User: The target is the bacterial toxin HicA: MNARRILERILFGSKNVRFDDLIKLAEAYGFRLERTNGSHHIFIHTGVRELLNLQDVNGMAKPYQIRQLLKLVEMYSLKIGE
The starting binder is a nanobody: DVQLVESGGGLVQAGGSLRLSCAASGFTFSSSIMYWGRQAPGKGREWVSGIMSNTSFTAYASSVKGRFTISRDNAKNTLYLQMNNLKPEDTALYYCARPKDFDSPPFDPDSAHWGQGTQVTVSS

Predicted complex (target, then binder):
Amino acid sequence: MNARRILERILFGSKNVRFDDLIKLAEAYGFRLERTNGSHHIFIHTGVRELLNLQDVNGMAKPYQIRQLLKLVEMYSLKIGE
Amino acid sequence: DVQLVESGGGLVQAGGSLRLSCAASGFTFSSSIMYWGRQAPGKGREWVSGIMSNTSFTAYASSVKGRFTISRDNAKNTLYLQMNNLKPEDTALYYCARPKDFDSPPFDPDSAHWGQGTQVTVSS
Repeated sequence: MNARRILERILFGSKNVRFDDLIKLAEAYGFRLERTNGSHHIFIHTGVRELLNLQDVNGMAKPYQIRQLLKLVEMYSLKIGE
Repeated sequence: DVQLVESGGGLVQAGGSLRLSCAASGFTFSSSIMYWGRQAPGKGREWVSGIMSNTSFTAYASSVKGRFTISRDNAKNTLYLQMNNLKPEDTALYYCARPKDFDSPPFDPDSAHWGQGTQVTVSS
């Protein structure tokens, strides 16, 4: 599923977002994986001061992780790459 | 306090156009995801369209894709909905909405702040 489709599902209020899809969305916004510590995936973005820590919970993304990503996207005016 | 005030509704013939506006205050509009929703008489609320804060991503319900365009002017704290090729089934109370903070799902219309709405009536 491409990043724009994932974002559209999130905006429609889907609560069933796979962790792999959350990663695709983060990468589409320009985050890249810096390191992995167990189930924690630590992402960086050159335009963002904060680290983004996403945790794989049984293959699923938790709503608060989705909100953390979207908050950074909004705060820093990030755009989906094409 | 969050305030959302919709305007631009009215009576229009099928095939016509309307442009809705939503004046926002009481929060940082430029950093908030915004939605348009509607409620037809005797029906539940329906999500119509959403827009990210930077206007780079917009989303639409399938029933309005290609006919409606959401936009925003962050300098004026105003959200817009351009509605073209209107159909009688578009008749509804239209309201703008802002998702509540991080303790609520950002995409649940029942947990959002919303305005009082502006009526759109499309005659055949």
Where do they meet?

Expert: On a largely helical face of HicA. Binder F57, in CDR2, lies against target R4, L7, E8, L11 and I80, while binder S53 hydrogen-bonds to target E74. From the framework, W47 meets target F12 and K65 forms a salt bridge with target E8. Numbering runs sequentially along each chain, without an antibody scheme. All structures and binding effects here are computed, not measured.

User: Step one is I33N/F107S. I33, in CDR1, rests on target E74, while F107, in CDR3, has no lasting contact. What is the expected outcome?

Expert: Probably diminished binding, so the starting design remains the baseline. No reliable pose emerges. Losing hydrophobic surface may matter, but either mutation could be responsible.

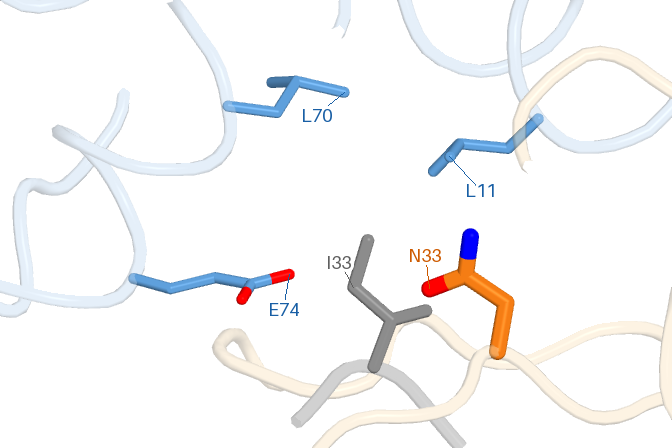
I33N near target L11, L70 and E74, with the old side chain gray, the new one orange and target residues blue. The close-ups each come from a single predicted structure, whose polar contacts are dashed; only those that persist from model to model count as bonds in the text.

User: In CDR2, M52 grazes target L11, Y29, L70, V73 and E74, and S56 grazes target K79. What happens to affinity with M52T/S56A?

Expert: Predicted affinity falls, and the baseline stays. The binder's placement is uncertain, though threonine may be too short for that mostly hydrophobic patch.

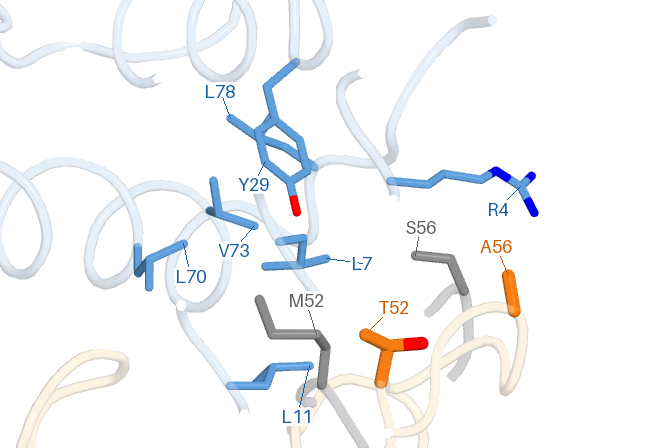
M52T/S56A with target L7, L11, Y29, L70 and V73.

User: I33K/S104Y changes the isoleucine on target E74 and a CDR3 serine that brushes target R67. Is that bad news?

Expert: Yes, modelled binding suffers, and both are dropped. Without a dependable pose, contacts cannot explain why.

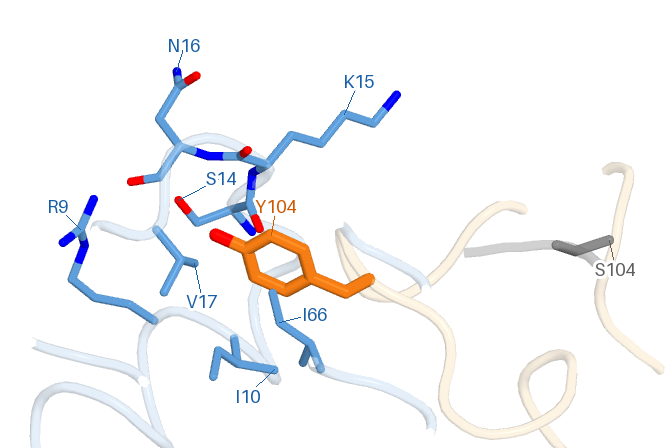
S104Y laid onto the earlier pose, near target I10, K15 and I66.

User: M52I/P106E replaces that lightly touching methionine and a CDR3 proline with no stable contact. Would the binder hold more firmly?

Expert: No, less firmly by prediction, so neither is kept. The complex is unresolved, but both replacements of M52 branch near the backbone, and a flexible chain may fit better.

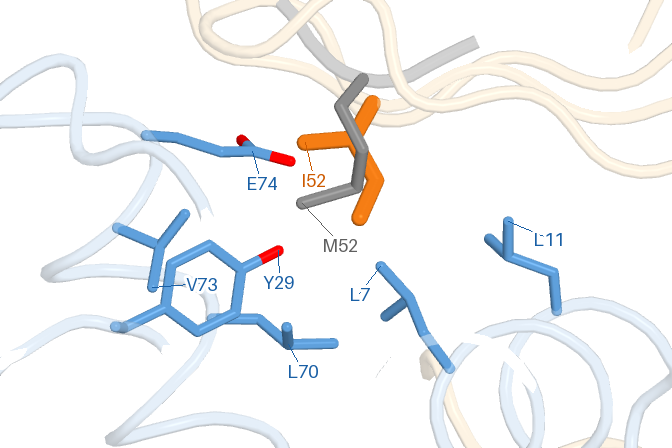
M52I among target L7, L11, Y29, L70 and V73.

User: Neither D103 nor F107 in CDR3 steadily touches HicA. What should I expect from D103Y/F107R?

Expert: Probably improved binding, and this becomes the baseline. Y103 packs against target L70, while R107 lies along target G13 and K15 and hydrogen-bonds to the G13 backbone. Binder Y35 and A59 gain target L11 and E8 respectively, while binder I33 loses target E74 and binder N54 its bond to target L78. Both mutations turn idle positions into contacts, so either may help.

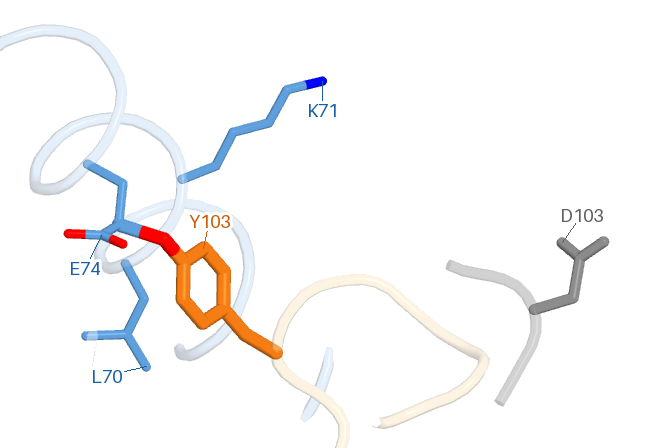
D103Y near target L70, K71 and E74, with the old binder laid onto the new pose.

User: S56 skims target K79, and Y103 now sits on target L70. How does affinity respond to S56L/Y103R?

Expert: Computed affinity falls, so the baseline stands. L56 finds no steady partner, and R103 shifts to target K15 and I66, bonding to the K15 backbone. The bridge from binder K65 to target E8 disappears. A ring on target L70 may be worth more than the new hydrogen bond.

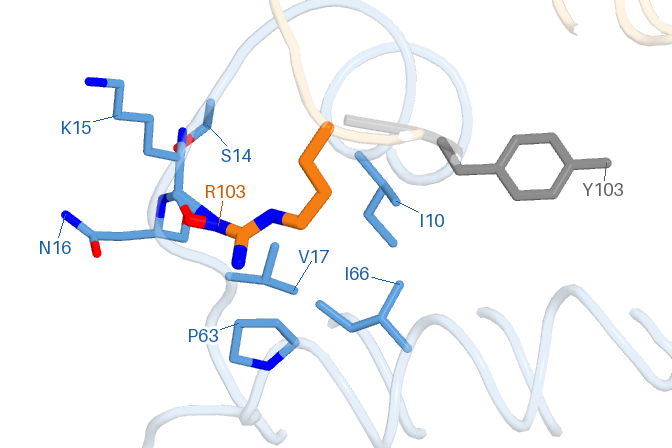
Y103R near target K15 and I66, with the old binder laid onto the new pose.

User: In CDR3, P105 touches target G13, and R107 holds target G13 and K15. Does P105L/R107W hurt?

Expert: Yes, predicted binding suffers badly, and the pair is discarded. No convincing pose forms. The loop may need proline's rigidity, arginine's polar reach or both.

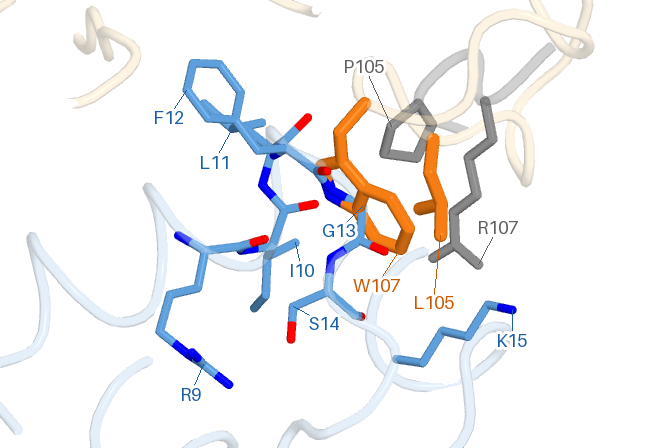
P105L/R107W laid onto the earlier pose, near target F12, G13 and K15.

User: F57 covers target R4, L7, E8, L11 and I80, and Y103 covers target L70. Would F57I/Y103R grip more tightly?

Expert: No, the expected grip is far weaker, and the baseline is unchanged. The binder cannot be placed with confidence. Removing two aromatic rings plausibly strips packing from both patches.

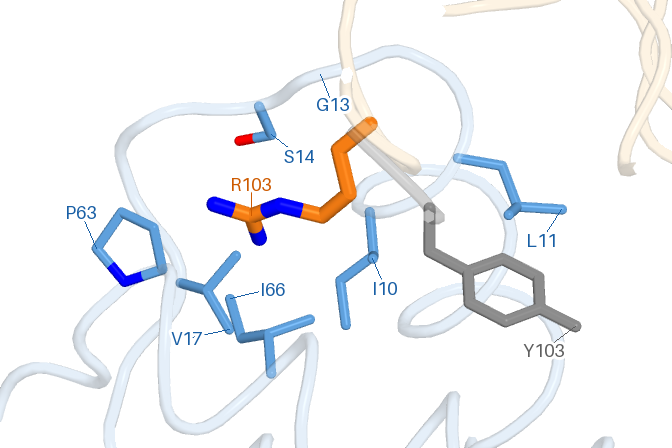
Y103R laid onto the earlier pose, near target I10, S14 and I66.

User: G50, in CDR2, just reaches target F12, while F102, in CDR3, leans on target L70 and K71. What is the likely result of G50Y/F102S?

Expert: Probably much diminished binding, so neither carries forward. With no trustworthy pose, I can only infer that tyrosine crowds target F12 or that serine gives up useful packing.

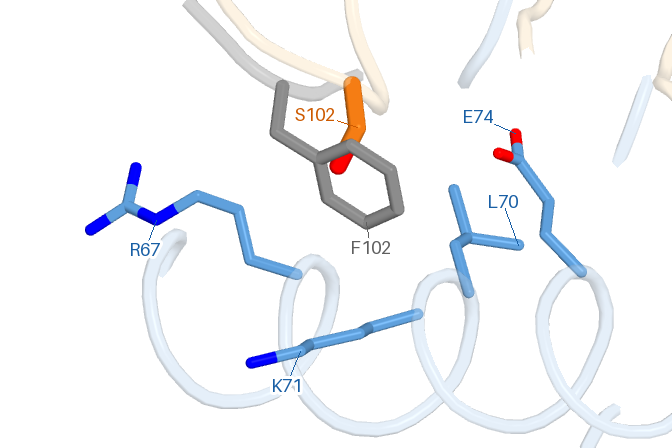
F102S beside target R67, L70, K71 and E74.

User: S56W/F57Y alters the serine near target K79 and the ring spanning target R4, L7, E8, L11 and I80. Where does affinity go?

Expert: Down, in the prediction, and the baseline holds. W56 makes no lasting contact. Y57 bonds to the backbone of target R4 and keeps R4, L7 and L11, but loses E8 and I80. Its hydroxyl may displace the ring.

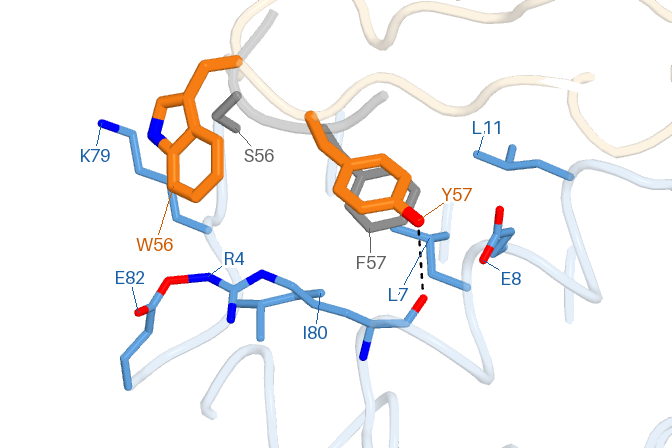
S56W/F57Y with target R4, L7, L11, K79 and I80.

User: In CDR2, N54 brushes target E74 and S77, and A59 nestles against target E8 and F12. Is N54R/A59N trouble?

Expert: Yes, computed binding drops sharply, and both are set aside. No pose is reliable. Position 59 may lack room for a larger polar group, though the arginine could also be responsible.

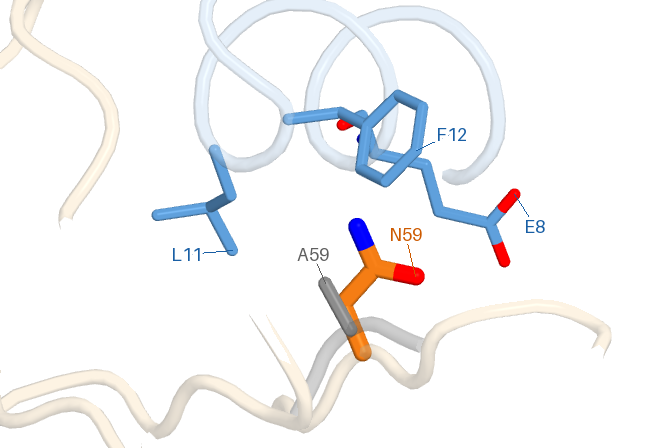
A59N beside target E8, L11 and F12.

User: S53 bonds to target E74 through both backbone and side chain, while N54 only brushes target E74 and S77. Would S53A/N54K hold more firmly?

Expert: Yes, more firmly as modelled, making this the baseline. A53 keeps the backbone bond, K54 adds another and packs against target E74, and binder T55 bonds to E74 too. Binder Y35 loses target L11, and binder F57 loses target I80. The loop seems to settle around the glutamate, repaying the lost hydroxyl.

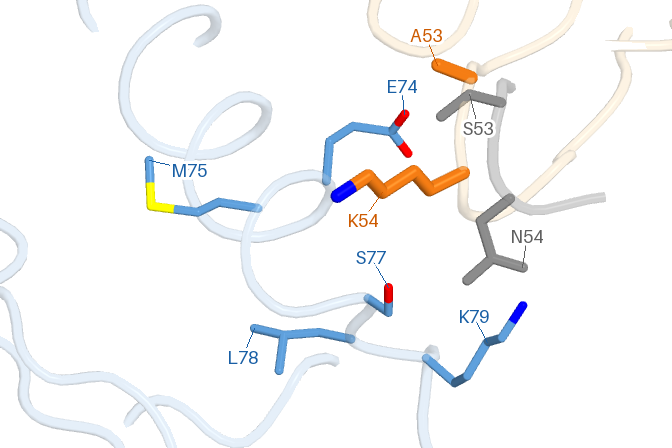
S53A/N54K with target E74, S77 and K79.

User: S104 and S111, in CDR3, have no steady partners in this baseline. What is expected of S104D/S111D?

Expert: Probably greatly improved binding, and both join the baseline. D104 packs against target R67, while D111 makes no stable contact. Binder Y35 regains target L11 and adds F12, as binder D101 and F102 release target R67. Charge complementarity with R67 is a plausible reason, but the mutations are not tested separately.

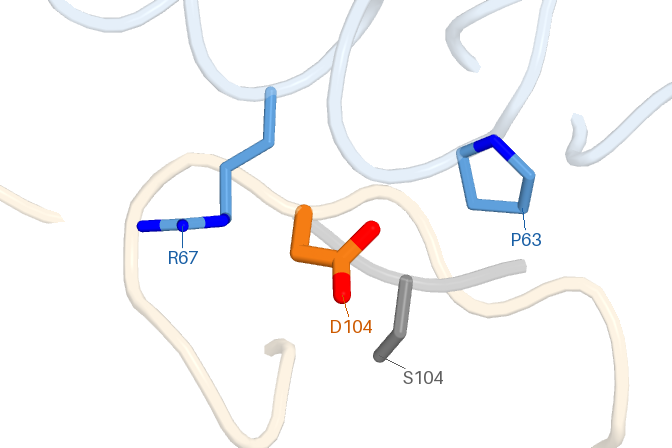
S104D near target P63 and R67.

User: F57 now contacts target R4, L7, L11 and I80, and R107 contacts target G13, K15 and P63. What does F57E/R107M do to affinity?

Expert: Predicted affinity falls steeply, so the baseline stays. E57 forms a salt bridge with target R4 and a hydrogen bond with target Y29, but leaves L11 and I80. M107 loses target P63. The polar gains apparently cannot replace hydrophobic coverage.

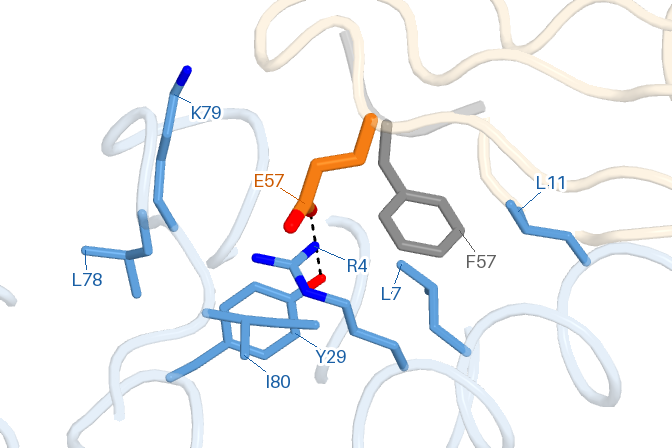
F57E among target R4, L7, L11, Y29 and I80.

User: From those same residues and contacts, is F57I/R107E bad news?

Expert: Yes, modelled binding suffers greatly, and neither is retained. I57 keeps only target L7, and E107 has no steady contact. Isoleucine is probably too small, and target K15 may repel glutamate.

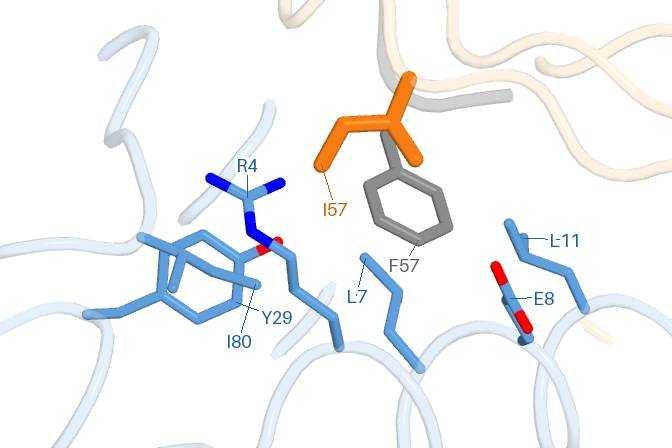
F57I among target R4, L7, L11 and I80.

User: D104 rests on target R67, and R107 on target G13, K15 and P63. Would D104W/R107D give a firmer hold?

Expert: No, a far weaker one is predicted, so both are dropped. W104 merely grazes target G13 and S14, and D107 hardly reaches target K15. Binder Y35 and W47 both lose target F12. Removing an acid near R67 while adding one near K15 may disturb the loop's seating.

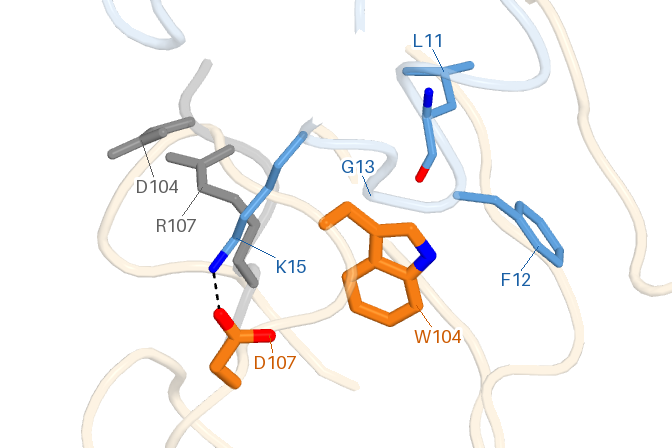
D104W/R107D near target F12, G13 and K15, with the old binder laid onto the new pose.

User: Which design comes out best overall?

Expert: The one carrying S53A/N54K/D103Y/S104D/F107R/S111D, predicted to bind far better than the start: DVQLVESGGGLVQAGGSLRLSCAASGFTFSSSIMYWGRQAPGKGREWVSGIMAKTSFTAYASSVKGRFTISRDNAKNTLYLQMNNLKPEDTALYYCARPKDFYDPPRDPDDAHWGQGTQVTVSS

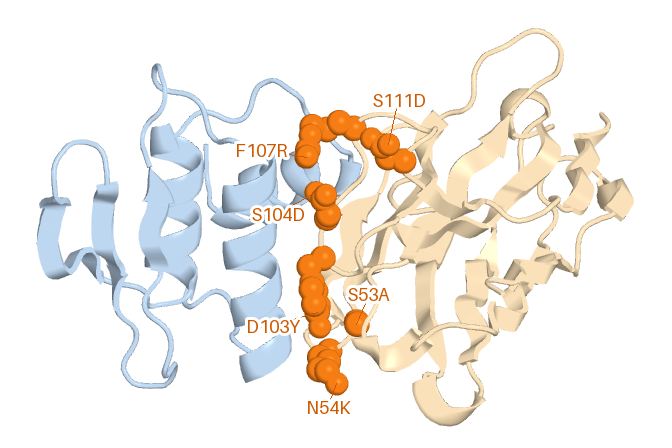
The final complex, with the target pale blue, the binder pale orange and side chains that differ from the start as orange spheres.

User: So what does HicA want from a binder?

Expert: The predictions favor hydrophobic cover over target L7, L11 and F12, supplied by binder I33, Y35, W47, M52 and F57, with a small A59 alongside. Binder residues 53 to 55 offer backbone hydrogen bonds to target E74. In CDR3, the favored set is tyrosine at 103 on target L70, aspartate at 104 by target R67, proline at 105, and arginine at 107 along target G13, K15 and P63.

The predictions disfavor replacing F57, even with tyrosine, as well as branching at 52, arginine at 103, bulky rings at 104 and acids at 107. Because every step pairs two mutations, these single-position preferences remain inferences.